The target was the large ribosomal subunit protein eL30 from Candidatus Verstraetearchaeota: MDISKELKIAMSTGKVEIGFKTSLKAINNKKAKLIIVASNIPEKMKSKIEAKCNNVPIYIFPGTSWELGSVCGRPHMVSTVAIIDPGESSILKIKEG

The starting binder was an antibody Fv: VH: QVQLVQSGAEVKKPGASVKVSCKASGYTSTDSFIHWVRQAPGQGLEWMGRIDTNADDIKYAPRLQDRVTMTRDTSTSTVYMELSSLRSEDTAVYYCARWLGEANEGFDYWGQGTTVTVSS VL: DVVMTQSPLSLPVTLGQPASISCKSSQSLLADWGETFLNWFQQRPGQSPRRLIYEVSKRDSGVPDRFSGSGSGTDFTLKISRVEAEDVGVYYCMQRYYQVLTFGQGTRLEIK

Computed backbone of the complex, before any changes:
């Protein structure tokens, strides 16, 4: 699976929260179906997500927050993304292996 | 320990290209980006771009993106910066650098610099 | 591009006296997970640059504690508590939060 391609499809056809704070809100409101984190997310921040995510799968993006930010169309680093609605993407299949 | 060793000085004519190498020795792998920074005589630092040595993540400064290409050879731990269509204002010292964060005790590494002179 | 503006551009200082360099960014450098991506570099005459400070206030290994950084959001300061002869050089701030990294113009520190 090309995770970058599927994330772009999810952003255009589904619903995705981009950013640490908004992703945490989506987790807290039980709307998140998948959490994607940059490979260089600070351990403290990753632990906050793990403590709150319950049974929501967490996938480590194979790139830094610079690359994740670029994939998300942001001019800056992005550490965390929450998938709420995959839309036409196959992004939720990443948790199946 | 960790060193970034750059290729030697180059003298070029306008319109030519230059390819500068940066080889890492004593390498750590926790932050895999190499940045290229240039400095024209008597001027400040200009960021040219970055390349991830482990992934397909390359970003060029917009002002240079039409003329700069960065590549890597993972088997030799070497990255390359190629600048085409050279002009006299491209005369500068070109540095490669790696800037490590807190997980690596806050070390930074710079190459020794490569002087590129563009003259007619 | 995020513009980094330093002041002063020229800073003559008497040996043993403090020095202060300002850097302002046109956009906030604070990520929403709490990190602020502002670095300070020193370039001594004829040498490659050297990072002094990362994440606003964290000193690189081997940097003397007379160097300190502070600030938040868009306003940052590098201070040298007691200038020594070896501190002569040019100082640059840089942001690395945005995809396109940018340096300040540089501040030349000289002993008067």
């Amino acid at each position: 699976m090309d995770i970058s391609k599927e994330l772009k499809i999810a952003m255009s056809t589904g619903k995705v929260e981009i950013g640490f704070k908004t992703s945490l809100k989506a987790i807290n409101n039980k709307k998140a179906k998948l959490i994607i984190v940059a490979s260089n997310i600070p351990e403290k921040m990753k632990s906050k997500i793990e403590a709150k995510c319950n049974n929501v799968p967490i996938y480590i993006f194979p790139g830094t927050s610079w690359e994740l930010g670029s994939v998300c169309g942001r001019p800056h680093m992005v550490s965390t993304v929450a998938i709420i609605d995959p839309g036409e993407s196959s992004i939720l299949k990443i948790k199946e292996g | 320990q960790v060193q970034l060793v750059q290729s030697g000085a180059e003298v070029k004519k306008p319109g030519a290209s230059v390819k500068v190498s940066c080889k890492a020795s004593g390498y750590t792998s926790t932050d895999s980006f190499i940045h290229w920074v240039r400095q024209a005589p008597g001027q400040g630092l200009e960021w040219m771009g970055r390349i991830d040595t482990n992934a397909d993540d390359i970003k060029y400064a917009p002002r240079l993106q039409d003329r700069v290409t960065m590549t890597r050879d993972t088997s030799t731990s070497t990255v390359y910066m190629e600048l085409s269509s050279l002009r006299s204002e491209d005369t500068a010292v070109y540095y490669c650098a790696r800037w490590l964060g807190e997980a690596n005790e806050g070390f930074d590494y710079w190459g020794q610099g490569t002087t590129v002179t563009v003259s007619s | 591009d995020v513009v980094m503006t330093q002041s002063p551009l020229s800073l003559p200082v008497t040996l043993g006296q403090p020095a202060s360099i300002s850097c302002k960014s046109s956009q906030s450098l604070l990520a929403d997970w709490g990190e602020t991506f502002l670095n300070w570099f020193q370039q001594r005459p004829g040498q490659s640059p050297r990072r002094l400070i990362y994440e606003v206030s964290k000193r690189d290994s081997g940097v003397p504690d007379r160097f300190s950084g502070s600030g938040s959001g868009t306003d940052f300061t590098l201070k040298i508590s007691r200038v020594e002869a070896e501190d002569v050089g040019v100082y640059y701030c840089m942001q690395r939060y945005y995809q396109v990294l940018t340096f300040g113009q540089g501040t030349r520190l000289e002993i008067k």

The site combined helical residues of the target, including Phe20, Lys21, Met45, Trp66 and Glu67, with loop residues such as Asn40, Pro42, Thr64 and the stretch from Pro75 to Ser79. Binder residues carry a VH or VL label below, and all others belong to the target; numbering is sequential along each chain. All structures and effects on binding were computed rather than measured, with each verdict resting on how a structure prediction model rated the interface. Each mutant was built on the running best, initially the starting design, and compared with it.

The first mutant combined VL F37Y and VL Y98M. VL Phe37 had rested against Met77, and VL Tyr98 against Pro75 and His76. The pair ranked far lower, and the antibody could not be placed with confidence. The added hydroxyl may have been awkward beside Met77, or the lost ring may have mattered, but the two effects could not be separated.

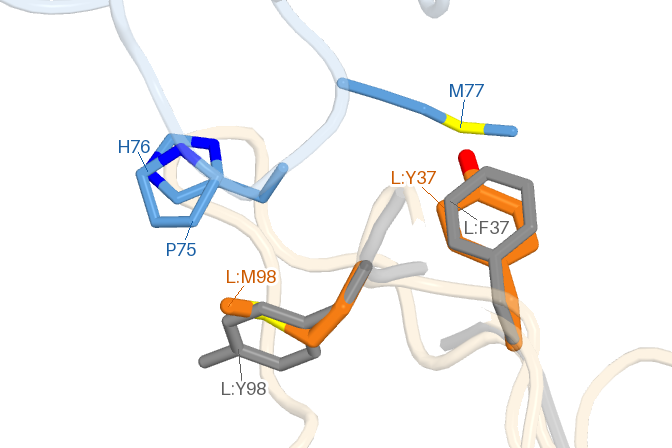
VL F37Y and Y98M near Pro75, His76 and Met77, with old side chains gray, new ones orange and target residues blue. Here and below, any dashes link polar atoms that lie close in one sampled model; the text goes by what most predictions agree on, which may be fewer bonds.

VL R96Y changed a CDR-L3 arginine that lay against Trp66 and hydrogen-bonded to it through its own backbone. This mutant ranked far lower and gave no reliable pose. A rigid ring probably could not reproduce the arginine's flexible shape or its charge.

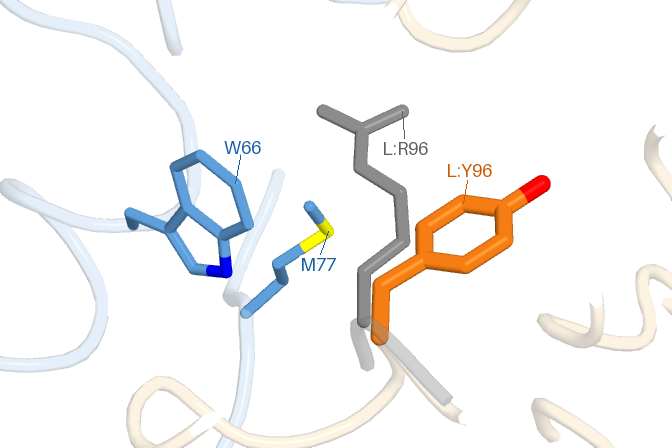
VL R96Y beside target Trp66 and Met77.

In CDR-L1, VL W33Y replaced a tryptophan that reached across Phe20, Pro42, Met45, Met77, Val78 and Ser79. The ranking fell steeply, and the binding mode became uncertain. Aromatic character alone was apparently insufficient for this largely hydrophobic patch, which the broader indole could cover more fully.

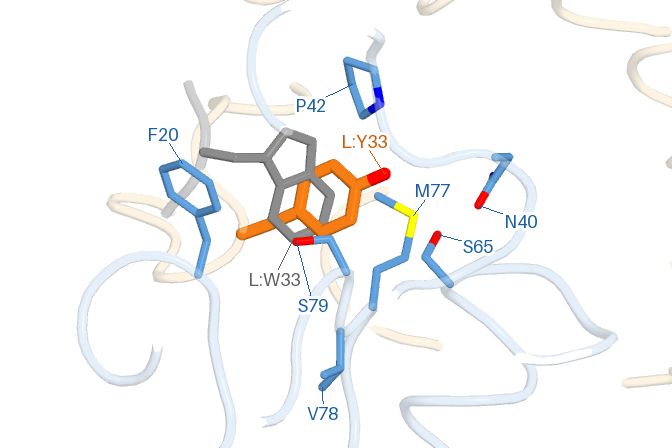
VL W33Y among target Phe20, Pro42, Met77, Val78 and Ser79.

VL R96S put a small polar residue in place of the arginine beside Trp66. It ranked far below the running best. The serine held no consistent contact and the pose shifted, separating VH Phe33 from Trp66 and VL Trp33 from Phe20, and loosening VL Asp32 from Lys21. Such scattered losses suggested that the arginine helped organize the surrounding loops.

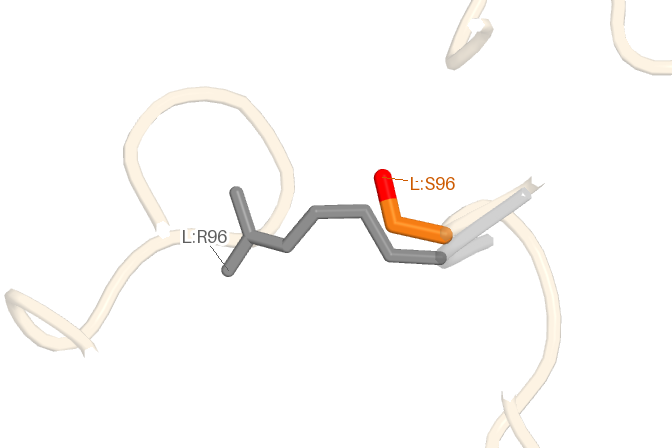
VL R96S, with the earlier binder superimposed on the mutant's pose.

VL W33D exchanged the tryptophan on the Phe20 and Met45 patch for aspartate. The result was a much lower rank, with no trustworthy placement of the antibody. A short carboxylate would cover little of this surface and would be costly to strip of water.

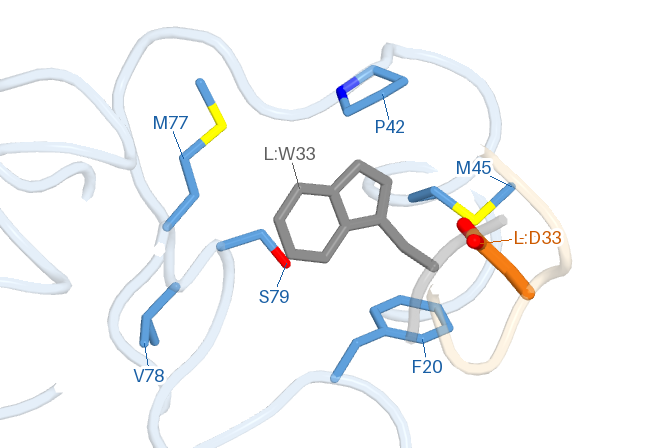
VL W33D with target Phe20, Pro42, Met45 and Met77 to Ser79.

VL Y97Q altered a tyrosine that touched His76 and Met77, hydrogen-bonded to His76 and paired its backbone with that of Met77. The mutant ranked far lower, and no dependable pose emerged. Although glutamine can also form hydrogen bonds, the ring was probably needed to seat CDR-L3 against this target loop.

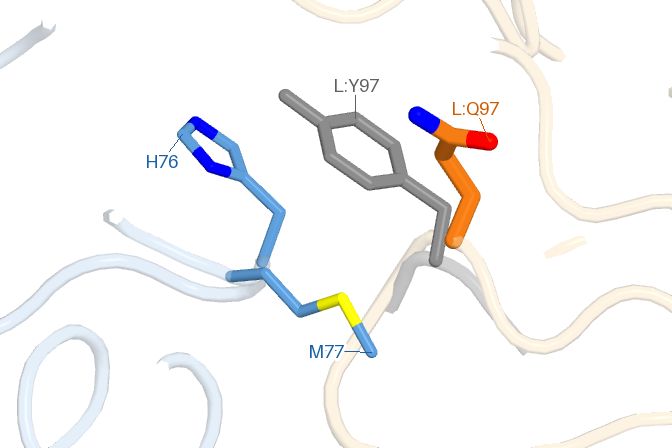
VL Y97Q next to target His76 and Met77.

VH H35I and VL W33R came together, changing a histidine that touched Trp66 and the tryptophan on the hydrophobic patch. They ranked far lower, leaving the complex poorly defined. Losing the indole could have sufficed, given the earlier mutants at that position, so little could be concluded about the isoleucine.

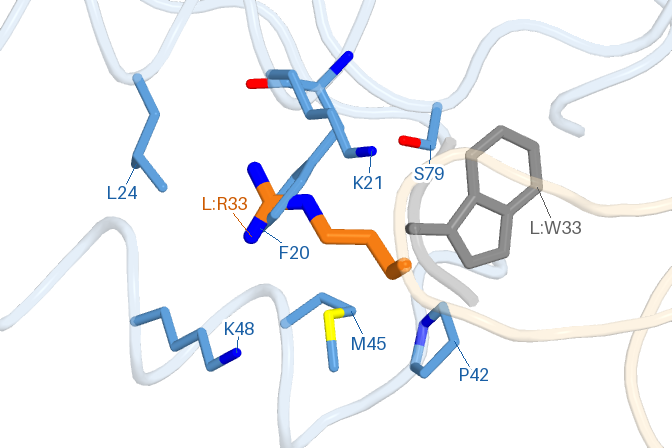
VL W33R near target Phe20, Lys21, Pro42 and Met45.

VH W99D replaced a CDR-H3 tryptophan that had no persistent contact with the target. This mutant ranked higher and became the running best. VH Asp99 settled against Trp66 and the backbone of VH Gly101 gained a hydrogen bond to Asn40, while VL Arg96 lost its backbone bond to Trp66. Removing unproductive bulk may have let CDR-H3 sit closer to the target.

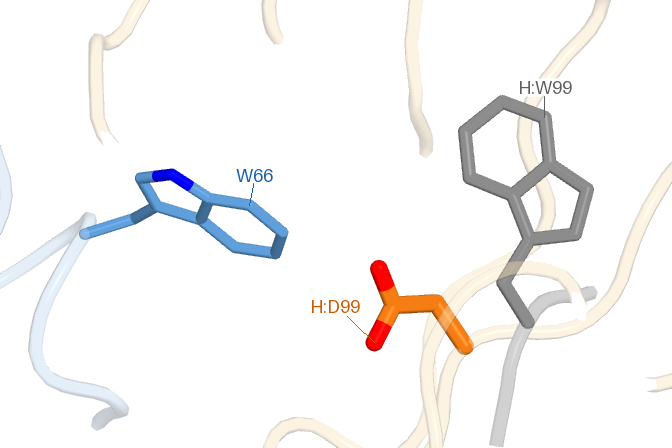
VH W99D beside target Trp66.

VL D32K reversed the charge of an aspartate that lay against Gly19, Phe20 and Lys21 and hydrogen-bonded to the backbone of the latter two. Its rank dropped sharply, and the prediction offered no convincing pose. A carboxylate suits the exposed backbone NH groups at the start of a helix; lysine cannot accept those bonds and may also have been repelled by Lys21.

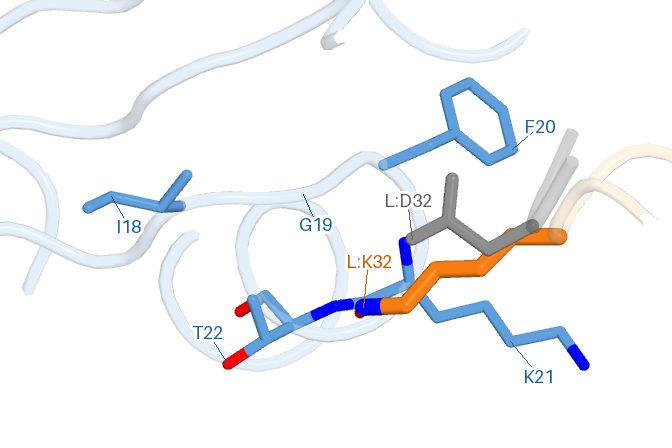
VL D32K alongside target Ile18 to Thr22.

The next mutant paired VH F33Y with VH G101I. The phenylalanine had touched Thr64 and Trp66, and the glycine backbone had bonded to Asn40. Together they ranked higher, and both were carried forward. VH Tyr33 kept the ring contacts and added a hydrogen bond to Thr64, while VH Ile101 traded the Asn40 bond for packing against Thr64. Threonine offers both a hydroxyl and a methyl group, so either mutation, or both, could have helped.

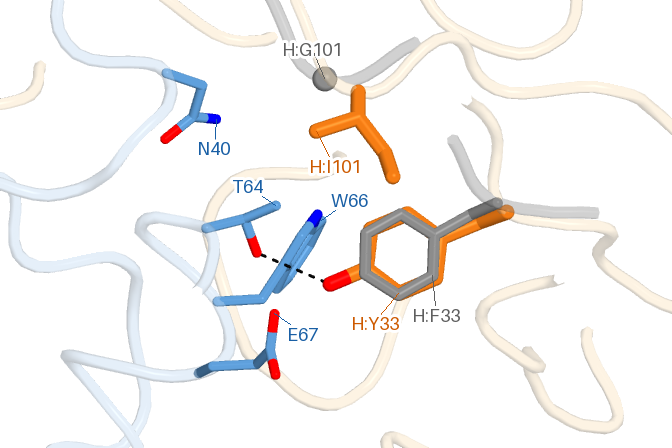
VH F33Y and G101I around target Asn40, Thr64, Trp66 and Glu67.

VL V100P and VL L101P placed consecutive prolines in CDR-L3, where the valine had made no lasting target contact and the leucine had touched Trp66. This pair ranked far lower. VL Pro101 still met Trp66 and VL Pro100 remained unengaged, but VL Gln99 no longer leaned on Pro75. Proline restricts the backbone, so one or both may have distorted the loop.

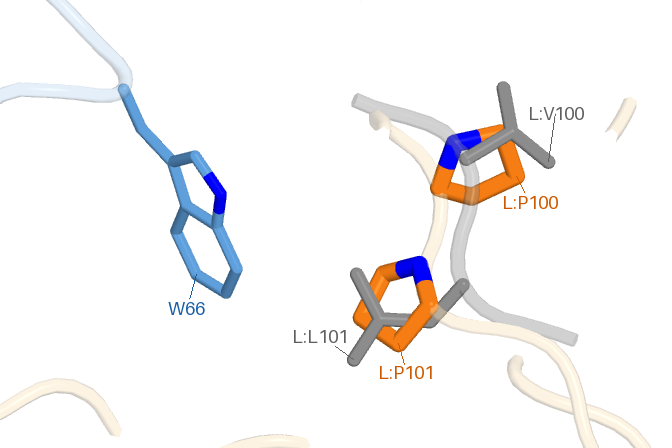
VL V100P and L101P near target Trp66.

VL Q99Y changed that neighboring glutamine, which hydrogen-bonded to the Trp66 backbone and met Pro75 through both packing and a backbone-to-backbone bond. The mutant ranked lower. Tyrosine kept the Pro75 contacts and lay against Trp66, and VH Lys59 gained a hydrogen bond to Ser70, but the bond to the Trp66 backbone disappeared. A side chain able to bond to the target's main chain seemed to suit this spot better than a large ring.

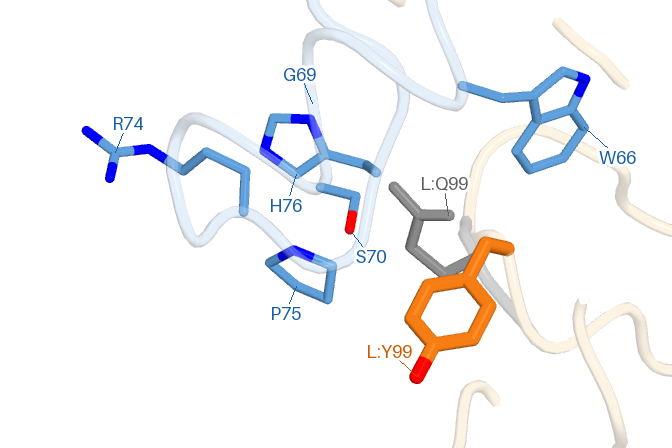
VL Q99Y among target Trp66, Ser70, Pro75 and His76.

VH Y33W and VL R96W introduced tryptophans at two positions touching Trp66, the first of which also touched and bonded to Thr64. They ranked far below the running best. VH Trp33 retained only Trp66, while VL Trp96 contacted Trp66 and Met77 and made a backbone bond to Trp66. Losing Thr64 and losing the arginine were both plausible causes.

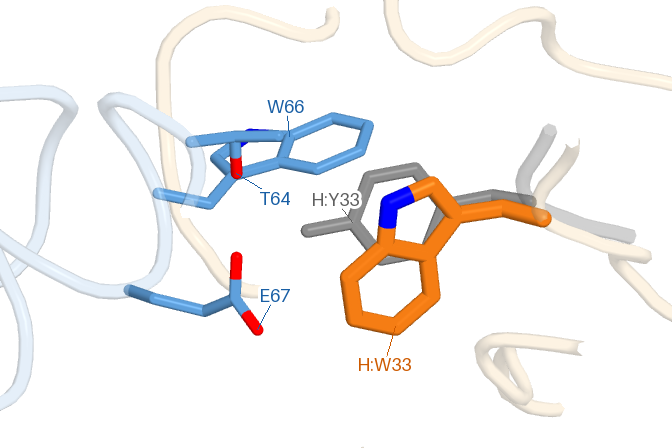
VH Y33W with target Thr64, Trp66 and Glu67.

In CDR-H2, VH D52R replaced an aspartate that sat close to the similarly charged Glu67. The mutant ranked higher and took over as the running best. VH Arg52 formed a salt bridge with Glu67, so the likely explanation was that a repulsion had become an attraction.

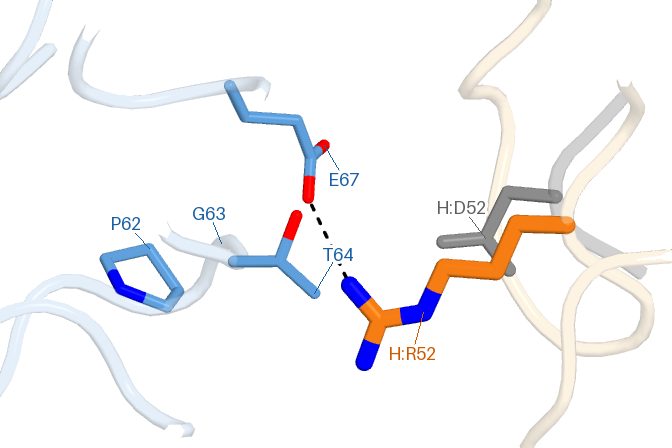
VH D52R near target Pro62, Gly63, Thr64 and Glu67.

VH I101T and VL D32L changed the isoleucine on Thr64 and the aspartate bonded to the Phe20 and Lys21 backbone. A far lower rank followed. VH Thr101 still touched Thr64, whereas VL Leu32 only grazed Phe20 and Lys21, without hydrogen bonds. The leucine was the likelier culprit, in keeping with VL D32K, though it was not tested alone.

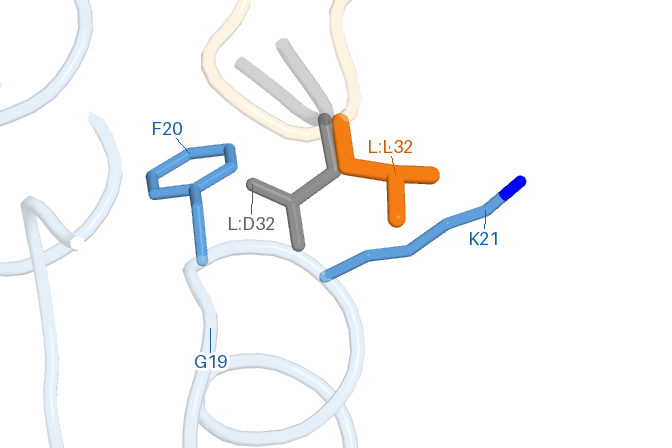
VL D32L beside target Gly19, Phe20 and Lys21.

VL E35D shortened a CDR-L1 glutamate that just brushed Pro42. It ranked about level with the running best and was not kept. The aspartate made the same marginal contact, suggesting that side-chain length mattered little at this edge of the site.

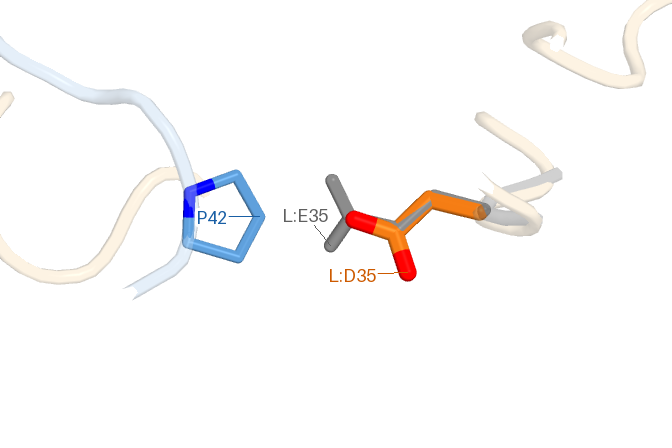
VL E35D next to target Pro42.

VL W33D was then combined with VL Q99E, altering the tryptophan on the hydrophobic patch and the glutamine that engaged Trp66 and Pro75. The combination ranked lower. VL Asp33 reached only Phe20 and Met45. VL Glu99 still touched Trp66 and paired with the Pro75 backbone, but lost the Trp66 hydrogen bond and the Pro75 packing. A backbone bond to Trp66 also passed from VL Tyr98 to VL Tyr97. The drop was milder than for VL W33D alone, perhaps because the intervening VH mutations supported the pose, although VL Q99E clouded that comparison.

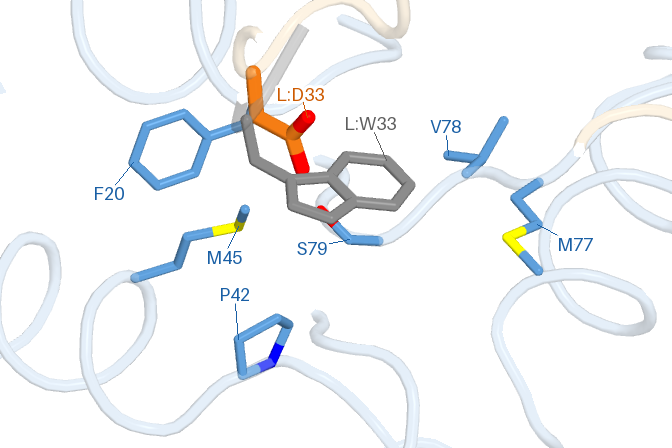
VL W33D among target Phe20, Pro42, Met45, Met77, Val78 and Ser79.

VL Q99T put a shorter polar residue in place of the glutamine bonded to Trp66 and Pro75. The ranking was essentially unchanged, and glutamine stayed. Threonine touched Trp66, Pro75 and His76, kept the backbone pairing and directed its side-chain hydrogen bond to the Pro75 backbone, while VL Arg96 regained its backbone bond to Trp66. The new contacts apparently made up for the one lost.

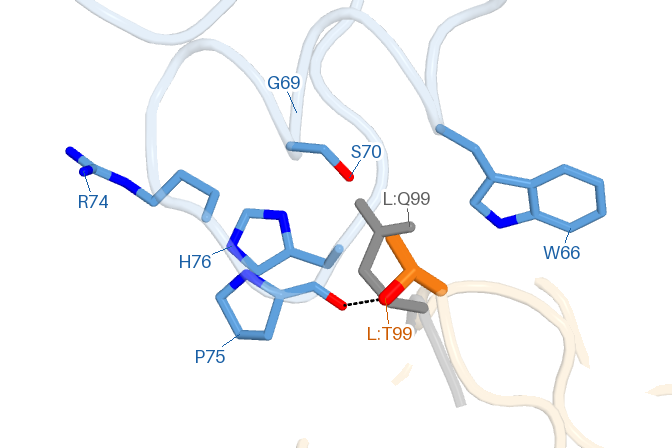
VL Q99T among target Trp66, Arg74, Pro75 and His76.

The best design overall carried VH F33Y, D52R, W99D and G101I with an unchanged VL. It ranked far higher than the start and had a confidently predicted interface: VH: QVQLVQSGAEVKKPGASVKVSCKASGYTSTDSYIHWVRQAPGQGLEWMGRIRTNADDIKYAPRLQDRVTMTRDTSTSTVYMELSSLRSEDTAVYYCARDLIEANEGFDYWGQGTTVTVSS VL: DVVMTQSPLSLPVTLGQPASISCKSSQSLLADWGETFLNWFQQRPGQSPRRLIYEVSKRDSGVPDRFSGSGSGTDFTLKISRVEAEDVGVYYCMQRYYQVLTFGQGTRLEIK

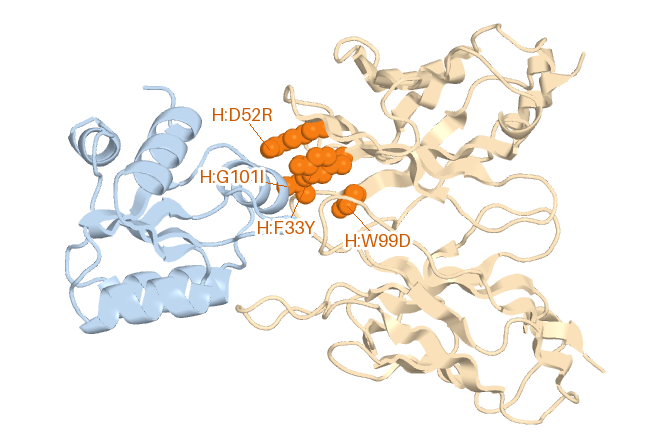
The whole final complex, with the target pale blue, the binder pale orange and side chains that differ from the start as orange spheres.

Taken together, the predictions favored a binder that covered the hydrophobic patch around Phe20, Met45 and Met77 with VL Trp33, offered the carboxylate of VL Asp32 to the Phe20 and Lys21 backbone, and laid VL Tyr97 along His76 and Met77. Beside Trp66, they favored arginine at VL 96 and a neutral hydrogen-bonding side chain of modest size, glutamine or threonine, at VL 99. On VH, they preferred the small aspartate to tryptophan at position 99, arginine at 52 opposite Glu67, and the combination of VH Tyr33 and VH Ile101 around Thr64.

The changes to avoid, for predicted binding, were shrinking or charging VL Trp33, removing the acid at VL 32 or the ring at VL 97, replacing VL Arg96, and putting a bulky ring at VL 99. The double proline in CDR-L3 and the pairing of VL F37Y with VL Y98M were also disfavored, though only as combinations.